# Reviewing an antibody Fv designed against Xenorhabdus Cro

The target was Cro, a modular protein from Xenorhabdus, possibly represented here by a single domain.

Target sequence: MTISDIVIAVVLEKGTNEKQCNKKVIDIAGSQAKLAQVLGCAQSLISAWLYGKKRVSVSRVPDIVVFSNGVVQTHELRPDLPTVF

Starting Fv: VH: QVQLVQSGAEVKKPGSSVKVSCKASGGSSDNYIISWVRQAPGQGLEWMGGILMALGSANYAQKFQGRVTITADESTSTAYMELSSLRSEDTAVYYCARIDLGGPPGYAMRIWGQGTMVTVSS VL: DIQMTQSPSTLSASVGDRVTITCRASQSIYSRLAWYQQKPGKAPKLLIYKASNLESGVPSRFSGSGSGTEFTLTISSLQPDDFATYYCQQEFNARFTFGGGTKVEIK

Backbone model:
């Protein structure tokens, strides 16, 4: 493992923590299509979350927290809004 | 038509443990949570914790953290709640309840077991 | 954990009365609240989820309203089958909590 590999891993971890949280929710559901069904939304919205094109909507955060039985938390889904929840 | 059937009533001495089972029968293959809710005689409902059956991931009420263990055997569709260091104040009916995770409706406790009376006395 | 406060704790009413029960949350739970009915010796029965959605098979005389921190359960015309204890429960996070209950008794 090179120093460059370590730096890349640290940057990816910080830049993808929200994406990793969103991926975990998708994995609990079984697929993007299944999560979209569970939440009553278009699969394209789930894809937008996974690839960082959109953040999880504030109104959906409680549903996801309960859906995961608390495996994911509000501050993990919306780290930009630490005081809203 | 999902049904939750709980194990039978138990009489326990202070300081012992109790383990109550909750078996889901019938119903869909969708993921679900089994919650545990107790009710002391003449008192209200008190949530103790719950488990995500597919993952075996449990979550606990703060009051019961360290005394309650909730587990699942997915192959038999059975959840278990074990409460340790029993006291007389733990005398209650213990319910399991199911939260379905397969669709967009709210995540309420829609299906309940019949309840298990646990009596703690010396 | 989010505290849920119900009032009144006991309510006396006659058949045909309009009954209103209130529930207050210690923080905003948006519309993530459920209502349950419980009769003696029986498990609770879901009436309302997400504050205002009537569960299938529940009579239309039951309704729920509210958001944020204040919620109400209303029975528009009380029937003999409605004498029971009612509980609210927040469904906002995975650490559910119940209100203390409201017992509805015959006047």
């Amino acid at each position: 493992m090179t120093i460059s590999d370590i730096v890349i891993a640290v940057v990816l971890e910080k830049g993808t923590n929200e994406k990793q949280c969103n991926k975990k929710v998708i994995d609990i559901a079984g697929s993007q299509a299944k999560l979209a069904q569970v939440l009553g939304c278009a699969q394209s919205l789930i894809s937008a979350w996974l690839y960082g094109k959109k953040r999880v909507s504030v109104s959906r955060v409680p549903d996801i927290v309960v859906f995961s039985n608390g495996v994911v938390q509000t501050h993990e889904l919306r780290p930009d809004l630490p005081t809203v929840f | 038509q999902v049904q939750l059937v709980q194990s039978g009533a138990e009489v326990k001495k202070p300081g012992s443990s109790v383990k109550v089972s909750c078996k889901a029968s019938g119903g869909s293959s969708d993921n679900y949570i089994i919650s545990w809710v107790r009710q002391a005689p003449g008192q209200g409902l008190e949530w103790m914790g719950g488990i995500l059956m597919a993952l075996g991931s449990a979550n606990y009420a703060q009051k019961f953290q360290g005394r309650v263990t909730i587990t699942a055997d997915e192959s038999t569709s059975t959840a278990y709640m074990e409460l340790s260091s029993l006291r007389s104040e733990d005398t209650a009916v213990y319910y399991c309840a199911r939260i379905d995770l397969g669709g967009p409706p709210g995540y309420a406790m829609r299906i309940w077991g019949q309840g298990t009376m646990v009596t703690v006395s010396s | 954990d989010i505290q849920m406060t119900q009032s009144p704790s006991t309510l006396s009413a006659s058949v045909g009365d309009r009954v209103t029960i209130t529930c207050r949350a210690s923080q905003s739970i948006y519309s993530r609240l459920a209502w349950y009915q419980q009769k003696p010796g029986k498990a609770p029965k879901l009436l309302i989820y997400k504050a205002s959605n009537l569960e299938s098979g529940v009579p239309s005389r039951f309704s729920g309203s509210g958001s944020g921190t204040e919620f109400t359960l209303t029975i528009s015309s009380l029937q003999p089958d409605d004498f029971a204890t009612y509980y609210c429960q927040q469904e906002f996070n995975a650490r559910f909590t119940f209100g203390g209950g409201t017992k509805v008794e015959i006047k």

Heavy and light chain residues carry the prefixes H: and L: and are numbered sequentially along each chain; target residues have no prefix. All structures and binding changes came from computation, and none was checked by measurement.

The site was mostly helical. In the starting model, CDR-H3 and CDR-L3 covered P62, D63, V66 and F67, while CDR-H2 held the loop residue N69 through backbone hydrogen bonds. L:R32 and L:K50 formed salt bridges with D63, and H:D30 with K34. Each mutant was compared with the template, the best design up to that point.

## 1. CDR-H1 and CDR-H3

With H:N31→Y + H:G103→Y + H:P104→M, computed binding went down. The original residues had only grazed I28 or V38. The mutant could not be docked reliably, so contacts offered no explanation.

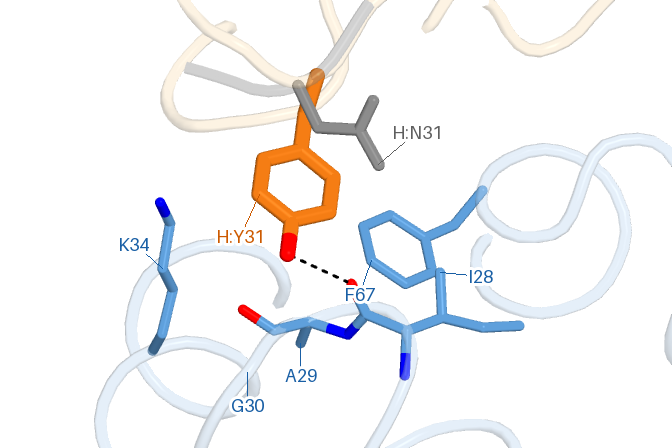
H:N31→Y near I28, A29, K34 and F67, with the old side chain gray, the new one orange and target residues blue. Dashes in these pictures mark polar contacts in a single prediction; the text counts only contacts that most of the models share.

## 2. CDR-H1 and CDR-H3

H:N31→Y + H:G103→Y + H:Y107→G gave a better predicted binder and became the template. H:Y31 hydrogen-bonded to the A29 backbone and packed against A29, V38 and F67, a fitting use of tyrosine's hydroxyl and ring. H:Y103 lay against V38, L39 and G40.

H:G107 gave up the old ring's packing on D63, V66 and F67, but H:L101 gained V66 and H:P105 gained V38 and L39. Removing that bulk may have let the loop settle. Mutant 1 had the same new tyrosines, so their effect apparently depended on positions 104 and 107.

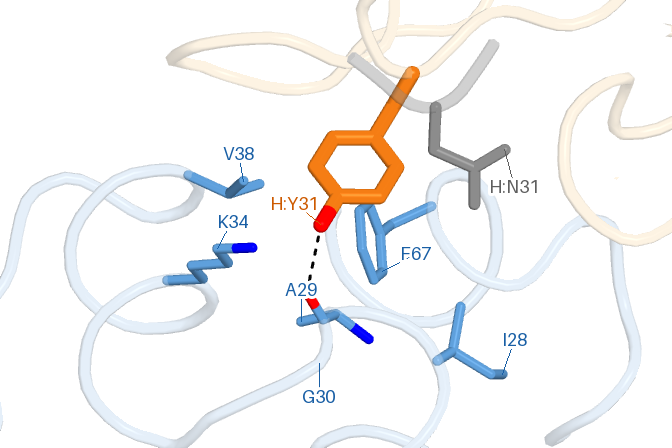
H:N31→Y beside A29, V38 and F67.

## 3. CDR-L3

L:N93→F lowered computed binding. The asparagine had brushed V65 and V66, whereas the phenylalanine packed against T74. That added contact did not account for the decline, and the template stayed.

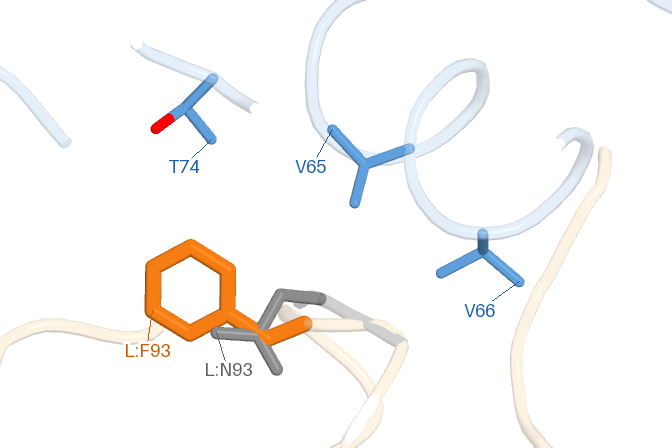
L:N93→F with V65, V66 and T74.

## 4. CDR-L3

L:A94→V made a far poorer predicted binder. Alanine had rested on N69, while valine also reached V65, V66 and G70. The branched side chain may have crowded a space suited to a methyl group.

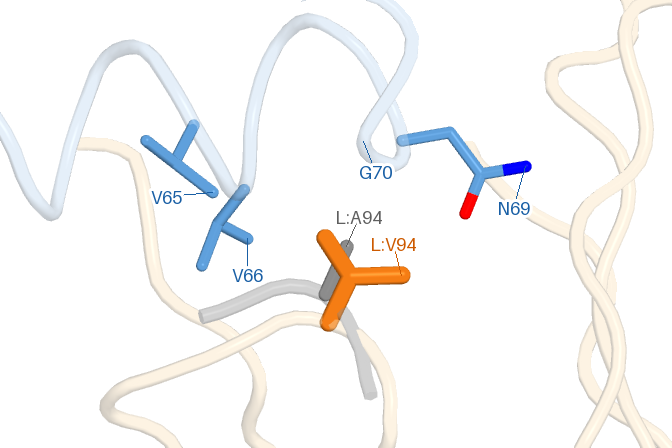
L:A94→V among V65, V66, N69 and G70.

## 5. CDR-H2

After H:L52→Q, computed binding was about the same. Glutamine kept leucine's packing on N69 and added a hydrogen bond to the F67 backbone, which perhaps only repaid the cost of taking its amide out of water.

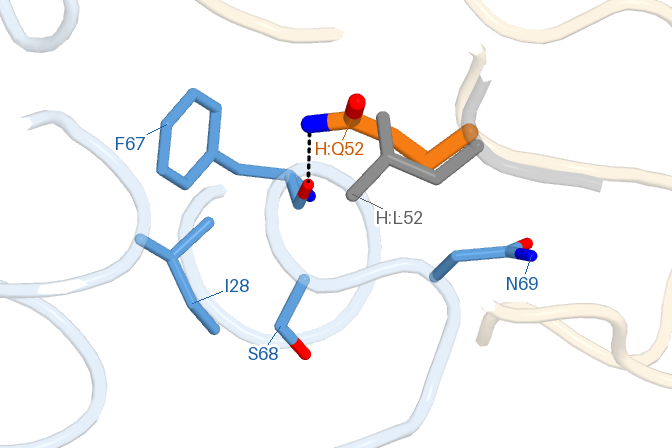
H:L52→Q near F67, S68 and N69.

## 6. CDR-H2

H:L52→Y also left computed binding essentially level, so leucine stayed. The ring retained N69 and extended to I28. With aliphatic, polar and aromatic residues performing alike, this position appeared tolerant.

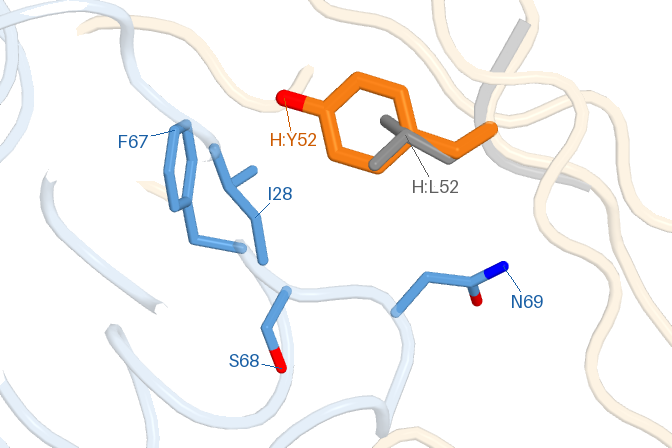
H:L52→Y near I28 and N69.

## 7. CDR-H2, CDR-L1 and CDR-L3

Computed binding went up with H:L55→H + L:Y30→L + L:F96→Y, and all three were carried forward. H:H55 kept the contact with I28. L:L30 packed on P62, a good nonpolar match, where tyrosine had met F85, and L:Y96 touched V66 more lightly than phenylalanine had.

Elsewhere, H:N59 gained a hydrogen bond to the N69 backbone and L:R32 lost one to the S59 backbone. No single mutation could be credited.

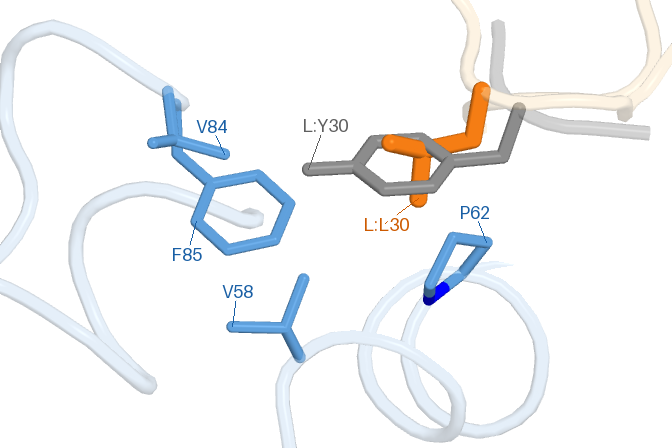
L:Y30→L with V58, P62, V84 and F85.

## 8. CDR-H3

H:G107→D sent computed binding down sharply. Glycine had skimmed V66, and aspartate found no stable partner. H:P105 lost V38 and L39, and H:N59 lost its bond to N69. A carboxylate near nonpolar V66 and acidic D63 was probably unwelcome.

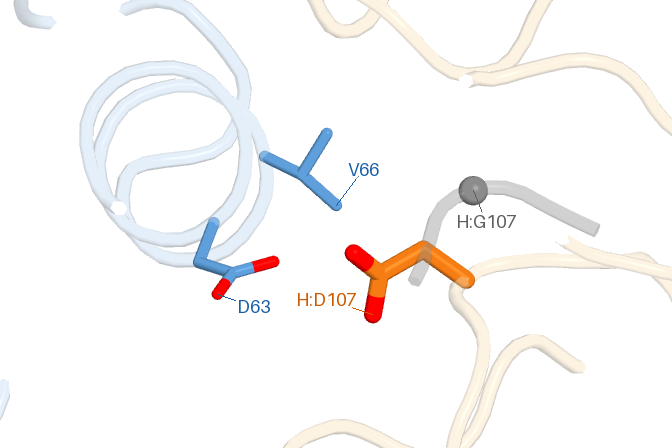
H:G107→D near D63 and V66.

## 9. CDR-H3

The H:G107→L mutant was a poorer predicted binder. Leucine packed against D63 and V66, but H:P105 came away from V38, L39 and F67. Tyrosine, aspartate and leucine at 107 all coincided with H:P105 lacking its V38 and L39 packing, suggesting that the loop needed glycine's small size or flexibility.

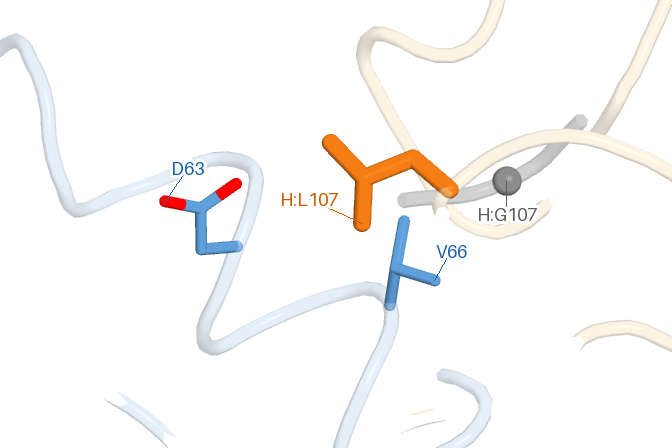
H:G107→L near D63 and V66.

## 10. CDR-H2 and CDR-L1

For H:S57→D + H:A58→S + L:R32→E, computed binding fell a long way, and no trustworthy pose emerged. In the template, H:S57 had made a backbone hydrogen bond with N69, H:A58 had grazed it, and L:R32 had packed on P62 and paired with D63. Turning that salt bridge into a repulsion was a plausible cause, though it was not tested alone.

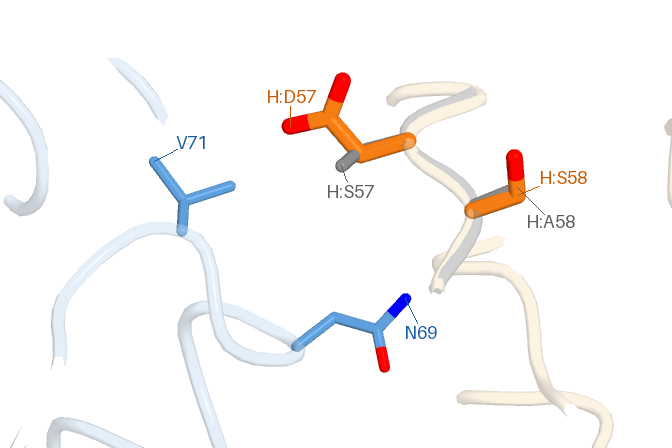
H:S57→D + H:A58→S near N69 and V71, laid onto the earlier design's pose.

## 11. CDR-H3

H:G106→A raised computed binding and was adopted into the template. Like glycine, alanine made only glancing contact with V66. L:R32 added packing on D63, while L:A94 lost its packing on N69. These shifts explained little; the methyl group may have steadied the loop by restricting its backbone.

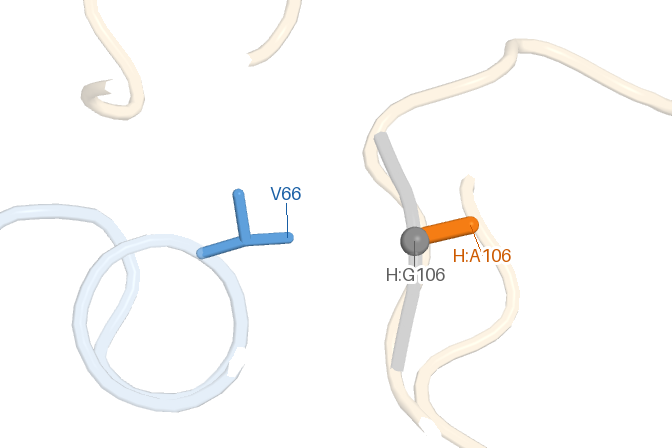
H:G106→A beside V66.

## 12. CDR-H2, CDR-H3 and CDR-L3

H:N59→T + H:A106→R + L:F92→G produced a much poorer predicted binder, with no dependable model of the complex. The mutations removed the asparagine bonded to N69, put a long charged side chain beside V66, and deleted the ring covering P62 and F85. Any of these could have contributed.

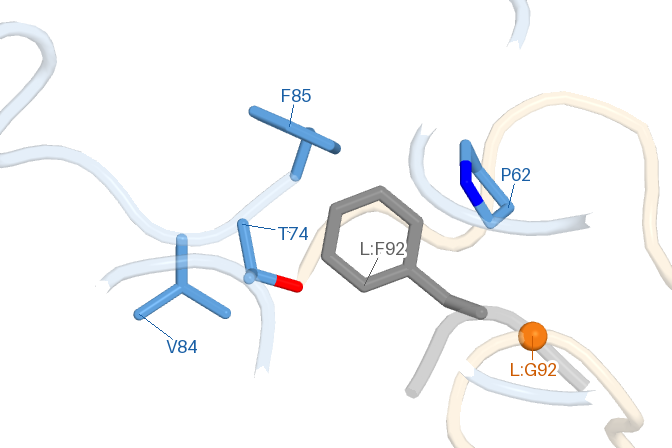
L:F92→G with P62, T74, V84 and F85.

## 13. CDR-H3, CDR-L1 and CDR-L3

Computed binding dropped steeply with H:L101→F + L:L30→N + L:R95→N. H:F101 kept F67 but lost V66, and the polar L:N30 no longer packed on P62. Neither residue at L:95 engaged the target consistently. L:A94 regained N69, but the H:N59 hydrogen bond disappeared, as did packing of H:P105 on F67 and L:R32 on D63. Thinner coverage of this helix may have been the cost.

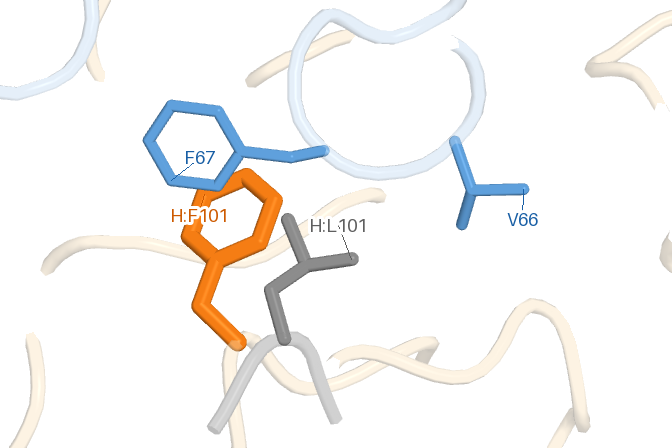
H:L101→F beside V66 and F67.

## 14. CDR-H3 and CDR-L3

H:Y103→K + H:A106→Y + L:F92→L was a markedly poorer predicted binder. Lysine lost the tyrosine's hold on V38, H:Y106 brushed D63 instead of V66, and L:L92 kept P62 but fell short of F85. Although L:A94 recovered N69, H:P105 left V38 and L39, and H:N59 lost its hydrogen bond. The combined loss of nonpolar packing probably mattered.

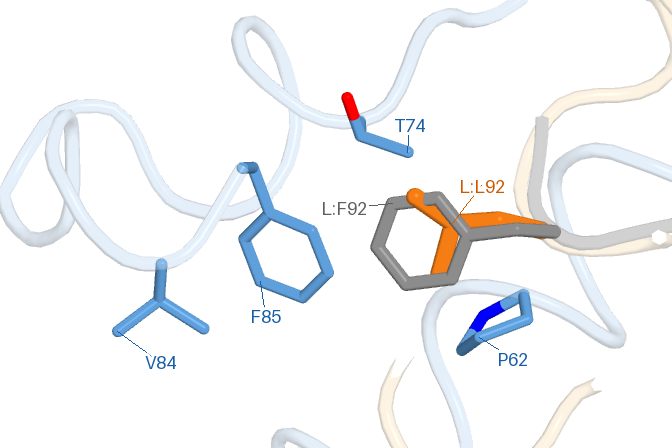
L:F92→L with P62, T74, V84 and F85.

## 15. CDR-H2 and CDR-L3

Under H:S57→N + L:E91→Y + L:N93→V, computed binding went down. H:N57 preserved the backbone bond with N69, added a bond to the S68 backbone and packed on V71. Both light chain positions still touched the target only lightly.

L:R32, L:A94 and L:Y96 gained contacts too, but H:N59 lost its bond to N69 and H:P105 lost L39 and F67. Those losses may have outweighed the additions.

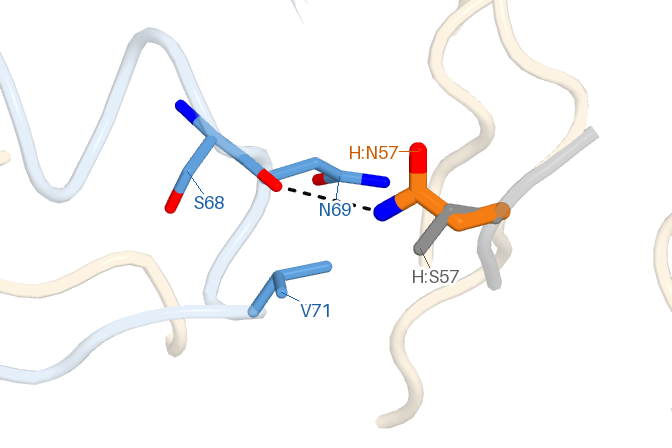
H:S57→N near S68, N69 and V71.

## 16. CDR-H3

H:P104→E yielded a poorer predicted binder. Proline had hardly contacted V38 and D63, whereas glutamate formed a main-chain hydrogen bond with V38, and L:F92 reached T74. However, H:Y31 and H:Y103 both lost V38, and H:P105 lost L39. Proline probably shaped the loop for its neighbors, an idea consistent with mutant 1.

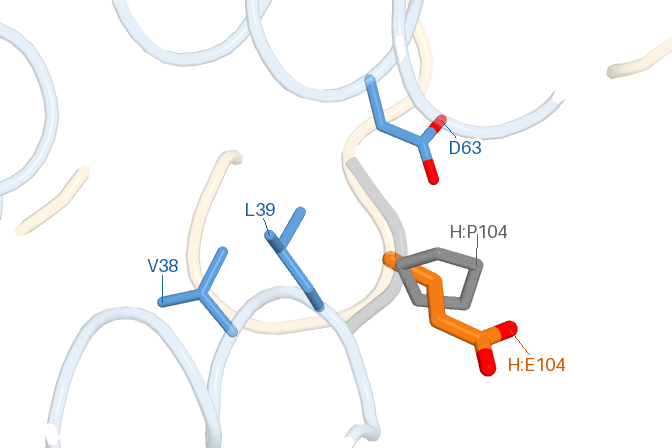
H:P104→E near V38, L39 and D63.

## 17. CDR-H2, CDR-H3 and CDR-L1

H:L52→I + H:L101→F + L:L30→V reduced computed binding. H:I52 kept N69 and H:F101 kept V66 and F67, but the shorter L:V30 missed P62. L:A94 regained N69, while H:Y31 traded A29 and V38 for packing on I28 and a bond to the F67 backbone. Mutant 13 had also paired H:F101 with lost P62 packing at L:30, so the two effects remained entangled.

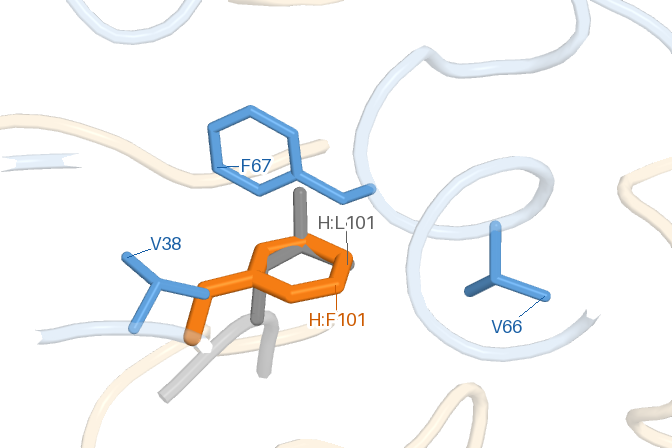
H:L101→F with V38, V66 and F67.

## The resulting design and what the target favored

The best design was mutant 11, carrying H:N31→Y + H:L55→H + H:G103→Y + H:G106→A + H:Y107→G + L:Y30→L + L:F96→Y. It was a far better predicted binder than the starting Fv, and its interface was modelled with confidence.

Final Fv: VH: QVQLVQSGAEVKKPGSSVKVSCKASGGSSDYYIISWVRQAPGQGLEWMGGILMAHGSANYAQKFQGRVTITADESTSTAYMELSSLRSEDTAVYYCARIDLGYPPAGAMRIWGQGTMVTVSS VL: DIQMTQSPSTLSASVGDRVTITCRASQSILSRLAWYQQKPGKAPKLLIYKASNLESGVPSRFSGSGSGTEFTLTISSLQPDDFATYYCQQEFNARYTFGGGTKVEIK

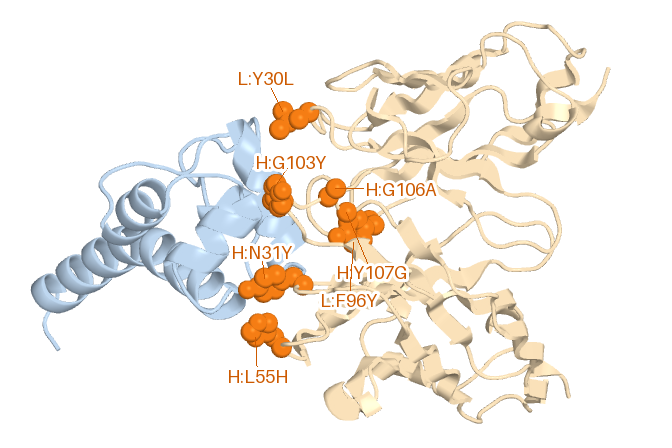
The final complex, with the target pale blue, the binder pale orange and side chains that differ from the start as orange spheres.

The predictions favored nonpolar cover for V38, L39, V66 and F67, supplied by H:Y31, H:L101, H:Y103 and H:P105, with H:Y31 also bonding to the A29 backbone. P62 was served by L:L30 and the aromatic L:F92, which also reached F85. D63 suited the positive charges of L:R32 and L:K50, and N69 was held by hydrogen bonds from H:G50, H:S57 and H:N59. Several of these preferences rested on combined mutations or retained contacts alone.

Single mutations gave firmer guidance. The predictions favored proline at H:104, alanine at H:106 and L:94, and glycine at H:107, while H:52 was permissive. They argued against extra bulk at L:93, L:94 and H:107, acidic residues at H:104 and H:107, and new contacts that came at the expense of CDR-H3 packing on V38 and L39.